# Designing a minibinder against CsgC

The target is the curli assembly protein CsgC from Pusillimonas, and the binder is a 76-residue minibinder.

Target sequence: MNIDADIQVWLETAQRTQPQIIVPYVKSSTETTLKYVVEAHRSAAQGNSRLRQGGTIHLTADQATALGTLALTRSAQDTCEVTLTLRSADNTERKFQLPCPGFTPET

Starting binder: EEELKIIPESKPEIQKIVEEISKKFKLGFVPPPEDNDFIEIVEEFPDKSGNSLKIVIDILKLGKKYILFFKKIKKN

Folding the sequences together gives this model.
Amino acid sequence: MNIDADIQVWLETAQRTQPQIIVPYVKSSTETTLKYVVEAHRSAAQGNSRLRQGGTIHLTADQATALGTLALTRSAQDTCEVTLTLRSADNTERKFQLPCPGFTPET
Amino acid sequence: EEELKIIPESKPEIQKIVEEISKKFKLGFVPPPEDNDFIEIVEEFPDKSGNSLKIVIDILKLGKKYILFFKKIKKN
Repeated sequence: MNIDADIQVWLETAQRTQPQIIVPYVKSSTETTLKYVVEAHRSAAQGNSRLRQGGTIHLTADQATALGTLALTRSAQDTCEVTLTLRSADNTERKFQLPCPGFTPET
Repeated sequence: EEELKIIPESKPEIQKIVEEISKKFKLGFVPPPEDNDFIEIVEEFPDKSGNSLKIVIDILKLGKKYILFFKKIKKN
């Protein structure tokens, strides 16, 4: 039996003002249990920030499931990137790189 | 190098601790407590003297308990 790879990931903004709140979502075409790691990296003139958060999640087929939340403070000049790593029970890994959604900067 | 181990009693206590640390060091990420098994935050930035400062916060969920580690590393 081979694991089907129809997995969709995306980021949604839950709060556009600071601190920005971003919610990573995953949806699988099949019911499955995955280990996940969400990594966020913010590069700023003053320094770099890295967040890693992870766990185990059970996915219902075709139902979007949140992988937690990311809360961060950004300026307009900062870069921001999110990487989702998903590992299935057979140790197959898939990585997805996504740019962070836009936010409302403080003036 | 400073290192601190805290055993918080609840999710709200974790969030309070993280918020206090974030204010003190002006961290770029402020994670809310979640049902994640682990959260790690690493901040690295120079201070005014040209040294680098590295802050590491690790939060681990072990069953119904949480362990929080805080490290402050100053490197020339």

The site centres on an exposed target strand, N48 to G54, which pairs with the binder's second strand through backbone hydrogen bonds. A binder loop lies over the neighbouring target stretch, G68 to T73. All structures and outcomes here are computed, not measured.

## Trial 1: F29→N/E34→Q/D37→V

Binder F29 nestles among target A40, L51, L72 and their neighbours. Binder E34 rests on target G68, and binder D37 pairs with target G54. Predicted affinity after these mutations is greatly reduced.

The variant cannot be placed reliably on the target. Putting a small amide in a hydrophobic pocket is a plausible cause, but the mutations cannot be separated.

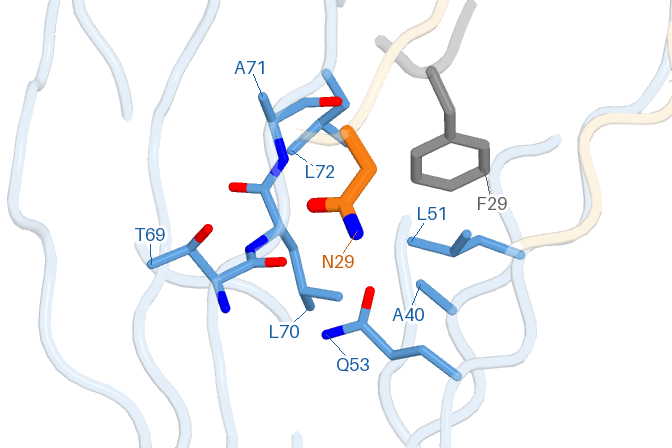
F29→N laid onto the earlier pose near target A40, L51 and L72, with the old side chain gray, the new one orange and target residues blue. Dashes in these pictures mark polar contacts in a single prediction; only those that persist from model to model count as bonds in the text.

## Trial 2: F45→W

Binder F45 grazes target Q46 and G47. In summary, predicted binding moves neither up nor down.

Tryptophan leans on target Q46, but this peripheral contact apparently adds little. The starting design stays.

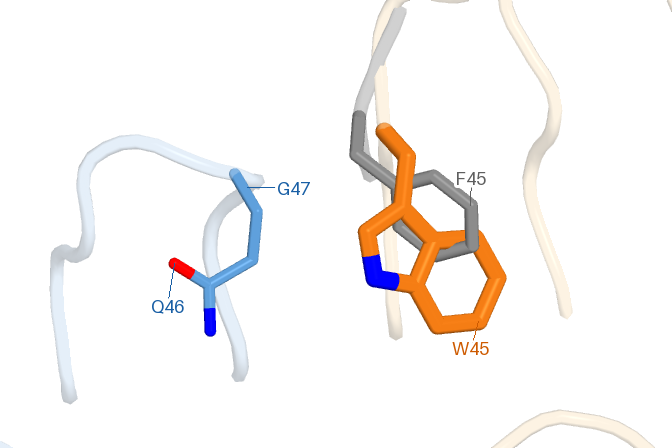
F45→W beside target Q46 and G47.

## Trial 3: P31→S

Binder P31, in the loop, has no lasting target contact. The P31→S variant is predicted to bind less tightly than the best design so far.

Serine gains a backbone hydrogen bond with target T69, but losing proline's rigidity may cost more.

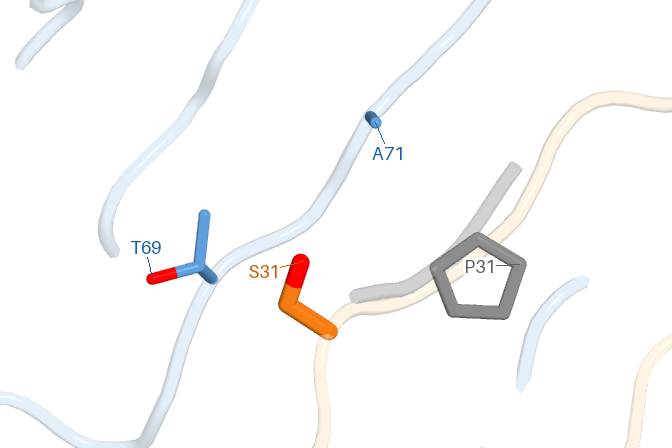
P31→S near target T69 and A71.

## Trial 4: I39→L

Binder I39, on the pairing strand, lies against target Q53. The predicted outcome is a large loss of binding.

Leucine also reaches target L51, while the pose shifts and binder K26 meets target R42 and T73. The local contacts do not explain the loss.

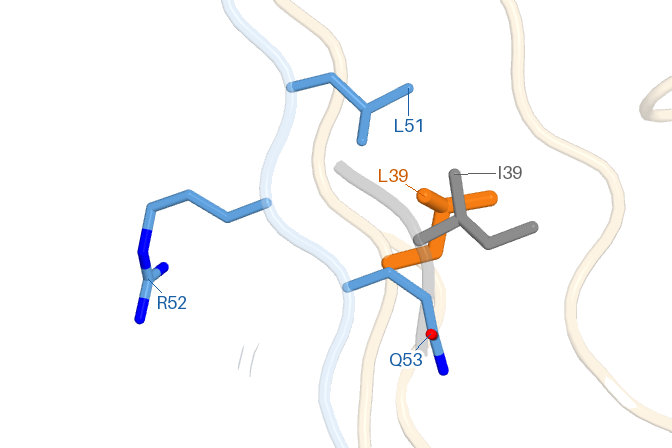
I39→L beside target L51, R52 and Q53.

## Trial 5: D37→H

Binder D37 pairs with the backbone of target G54 and rests on G55. Predicted affinity after D37→H is reduced.

Histidine only brushes the target, the pose shifts, and binder N36 loses its hydrogen bond to target Y36. The bulkier ring may disturb this end of the strand pairing.

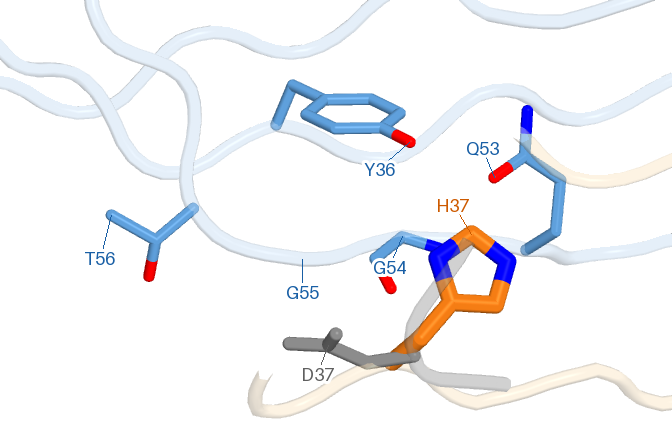
D37→H near target Y36, G54 and G55.

## Trial 6: F38→R

Binder F38 covers target V37, R52, Q53 and G54, and bonds to the G54 backbone. Predicted binding heads sharply downward.

No dependable pose emerges. Arginine probably cannot replace the flat hydrophobic ring, and it brings positive charge close to target R52.

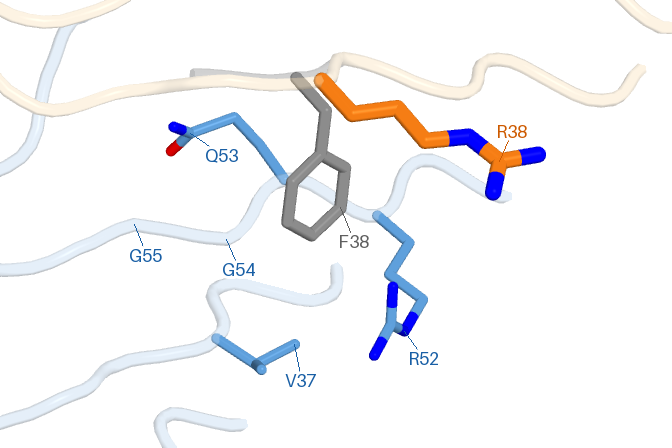
F38→R near target V37, R52 and G54.

## Trial 7: P32→L

Binder P32 is only just in reach of target T69 and A71. The P32→L variant is expected to bind more tightly than the best design so far.

Leucine settles against both, probably burying their methyl groups better. The mutation is carried forward.

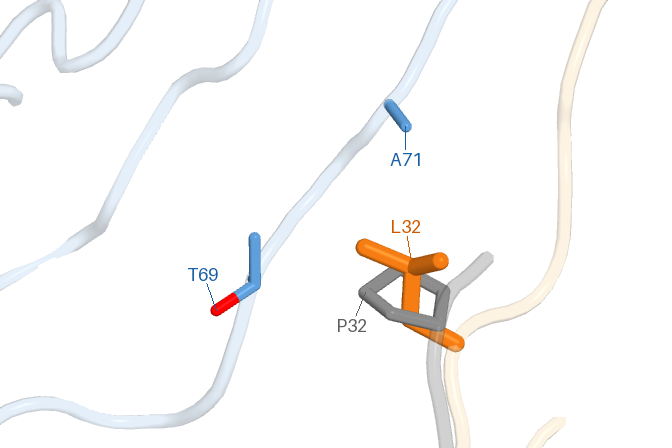
P32→L beside target T69 and A71.

## Trial 8: I39→L

Binder I39 still touches target Q53, now in the design carrying L32. The predicted outcome is no real change in binding.

Leucine again adds target L51, and binder V30 meets target A71. The contrast with trial 4 suggests that this mutation's effect depends on its background. I39 stays.

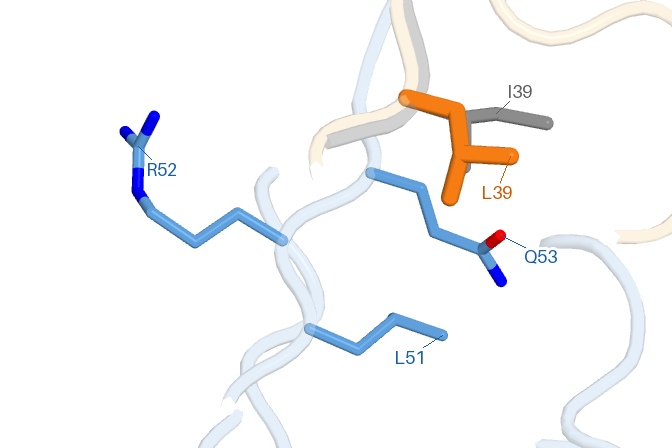
I39→L in the L32 design, beside target L51 and Q53.

## Trial 9: P33→L

Binder P33 makes no sustained contact with the target. Predicted affinity after P33→L is improved.

Leucine makes none either. However, binder E34 gains a hydrogen bond to the backbone of target T69, while binder N36 loses one to target L67. Removing proline may let the loop settle differently. L33 is kept.

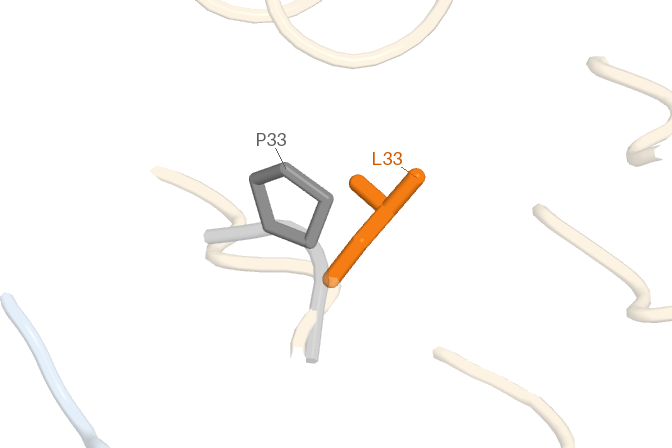
P33→L, with no target residue near enough to draw.

## Trial 10: G28→D/F29→H/I39→L

Binder G28 bonds to the backbone of target T73, binder F29 fills its pocket, and binder I39 touches target Q53. Predicted binding falls steeply.

D28 forms a salt bridge with target R42, H29 hydrogen-bonds to target S49, and L39 reaches target L51. Binder E34 and E43 each lose a hydrogen bond. The new polar contacts may not repay the loss of phenylalanine, though no mutation is isolated.

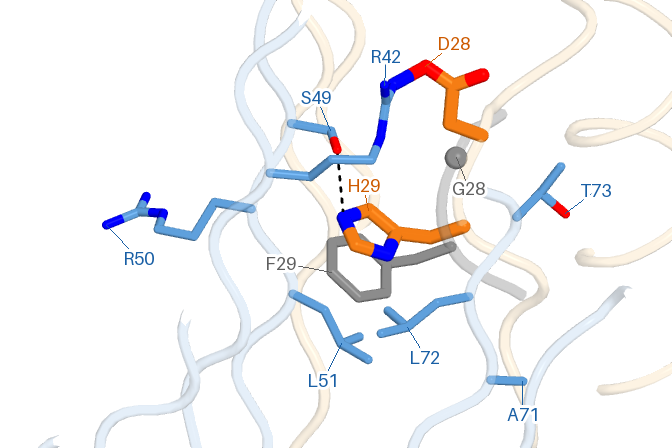
G28→D and F29→H near target R42, S49, L51 and T73.

## Trial 11: E44→G

Binder E44 pairs with target N48 through its backbone. The E44→G variant is predicted to bind about as well as the best design so far.

Glycine keeps that bond, suggesting that the side chain matters little. E44 remains.

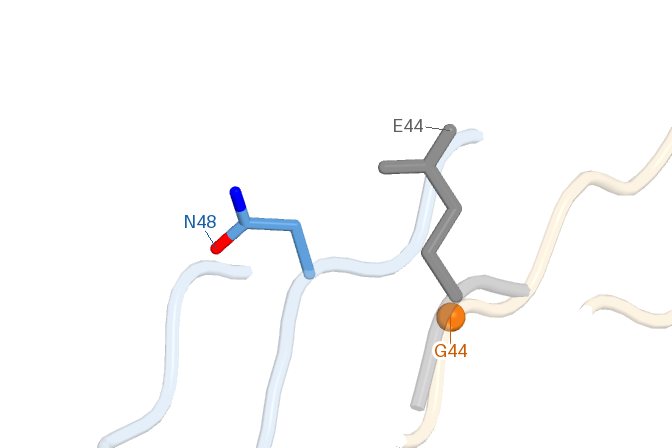
E44→G beside target N48.

## Trial 12: P31→S/I39→L/I67→L

Binder I39 touches target Q53, while binder P31 and I67 have no persistent target contacts. The predicted outcome is a loss of binding.

S31 hydrogen-bonds to target Q53 and T69, L39 adds target L51, and binder L67 stays clear. Binder L32 leaves target A71, and binder E34 loses its bond to the T69 backbone. The result echoes trial 3, but the blame may be shared.

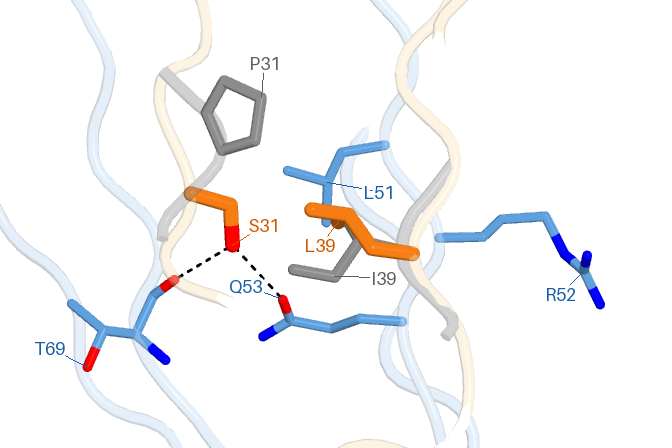
P31→S and I39→L near target L51, Q53 and T69.

## Trial 13: E34→P/N36→A/F69→K

Binder E34 hydrogen-bonds to target T69, and binder N36 to target Y36. Binder F69 lies outside the interface. Predicted affinity after these mutations is reduced.

P34 retains only its contact with target G68, A36 skims the surface, and K69 makes no lasting contact. The missing hydrogen bonds could account for this, as could a charge at 69 unsettling the fold.

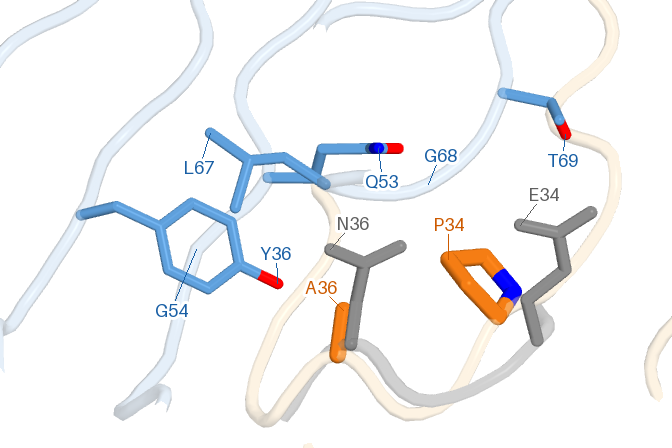
E34→P and N36→A near target Y36, G68 and T69.

## Trial 14: N36→Y

Binder N36 hydrogen-bonds to target Y36 and lies against Q53. The direction of predicted binding is downward.

The new tyrosine spreads over target Y36, Q53, G54 and G68, bonding to Q53 and the T69 backbone. Yet the bond to target Y36 disappears, and binder L32 leaves target T69. The long ring may crowd the loop.

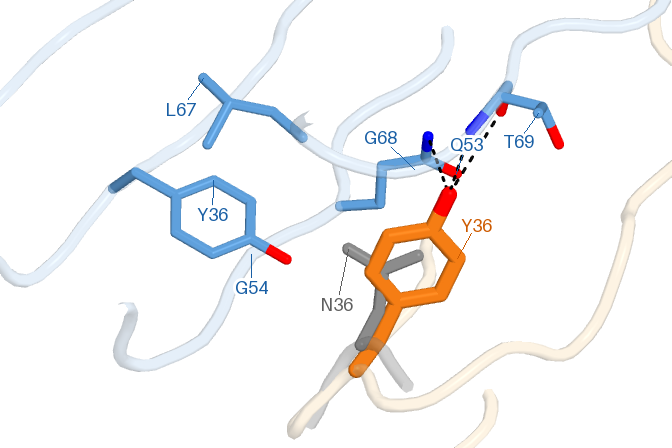
N36→Y among target Y36, Q53, G68 and T69.

## Trial 15: G28→F/N36→H/I41→M

Binder G28 pairs with target T73, binder N36 bonds to target Y36, and binder I41 rests on target L51. This variant is expected to bind more tightly than the best design so far.

F28 keeps the backbone bond and lies against target R42, possibly making a cation–π interaction. H36 hydrogen-bonds to both target Y36 and Q53, and M41 stays on L51. Binder P31 now reaches target L51 and binder E40 forms a salt bridge with target R52, although binder L32 leaves target A71 and binder I39 leaves target Q53. All three mutations are kept, with none credited alone.

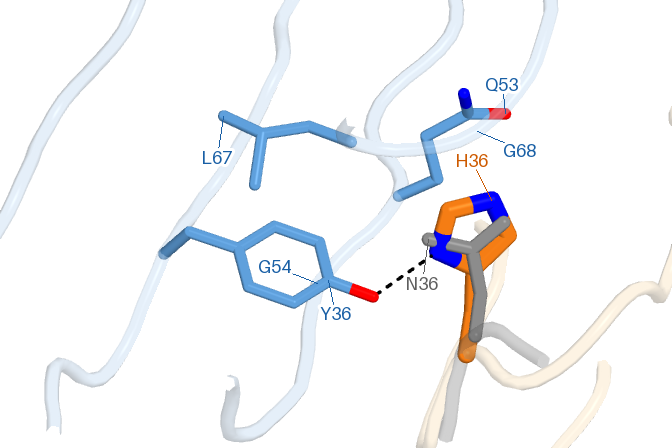
N36→H beside target Y36 and Q53.

## Trial 16: F29→L

Binder F29 contacts target A40, S49, R50, L51 and L72. The predicted outcome of F29→L is a loss of binding.

Leucine touches the same residues, but probably fills the pocket less completely.

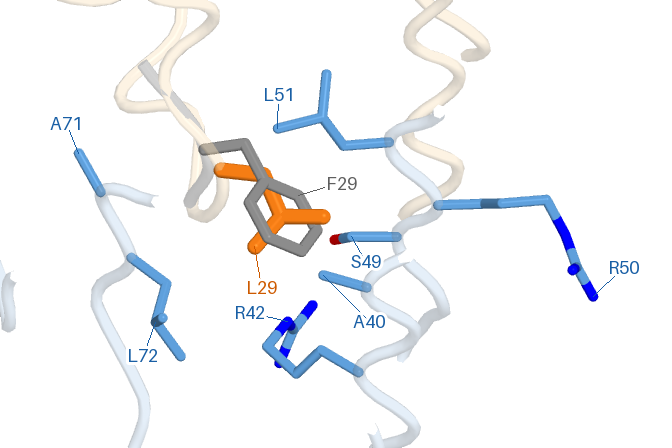
F29→L among target A40, L51 and L72.

## Trial 17: F28→D/F29→H/K48→E

Binder F28 lies against target R42, binder F29 occupies the pocket, and binder K48 has no stable target contact. Predicted affinity after these mutations is greatly reduced.

D28 forms a salt bridge with target R42, H29 bonds to target S49, and E48 stays clear. As in trial 10, making both 28 and 29 polar seems a poor trade for hydrophobic packing.

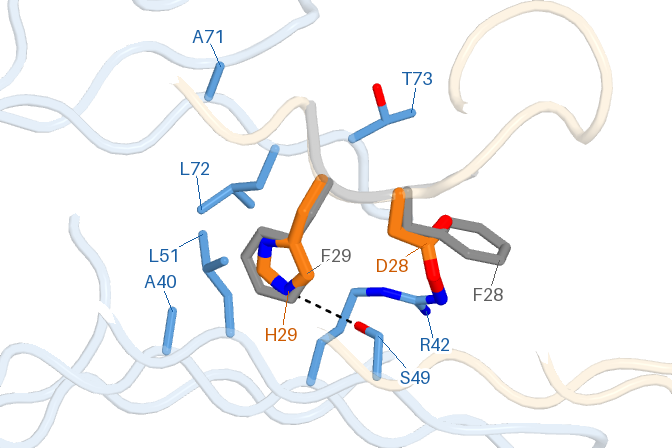
F28→D and F29→H near target R42, S49 and L72.

## The resulting design

The best design overall comes from trial 15 and carries G28→F/P32→L/P33→L/N36→H/I41→M. It is predicted to bind far better than the start, with a confidently modelled interface.

Final binder: EEELKIIPESKPEIQKIVEEISKKFKLFFVPLLEDHDFIEMVEEFPDKSGNSLKIVIDILKLGKKYILFFKKIKKN

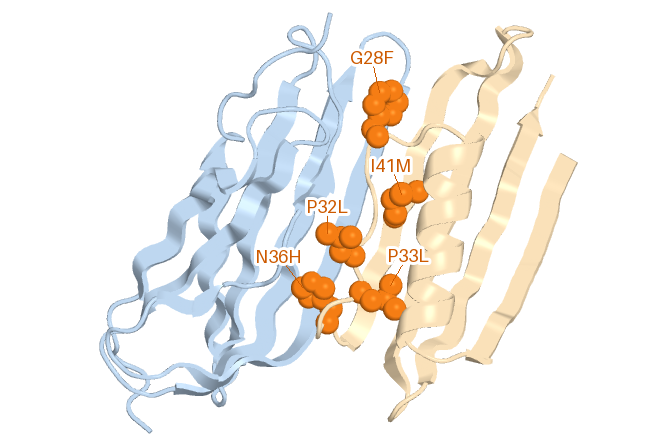
The whole complex, with the target pale blue, the binder pale orange and the mutated side chains as orange spheres.

## What this target wants

The predictions favor a binder strand, positions 37 to 44, paired with target N48 to G54, and loop backbone bonds to target A71 and T73. Two phenylalanines appear to anchor this arrangement: binder F29 in the pocket of target A40, L51 and L72, and binder F38 over target V37 and R52.

In the binder loop, they favor proline at 31, leucine at 32 against target T69, and leucine at 33. Hydrogen-bonding side chains appear to suit binder 34 and 36, facing target T69 and Y36. Binder F28, H36 and M41 are supported only as a set. Binder 44 and 45 tolerate the changes tried.

The predictions argue against smaller or polar residues at binder 29, arginine at 38, histidine at 37, tyrosine at 36 and serine at 31. Leucine at 39 is neutral at best. They also discourage adding a hydrogen bond or salt bridge at the expense of hydrophobic packing or loop shape.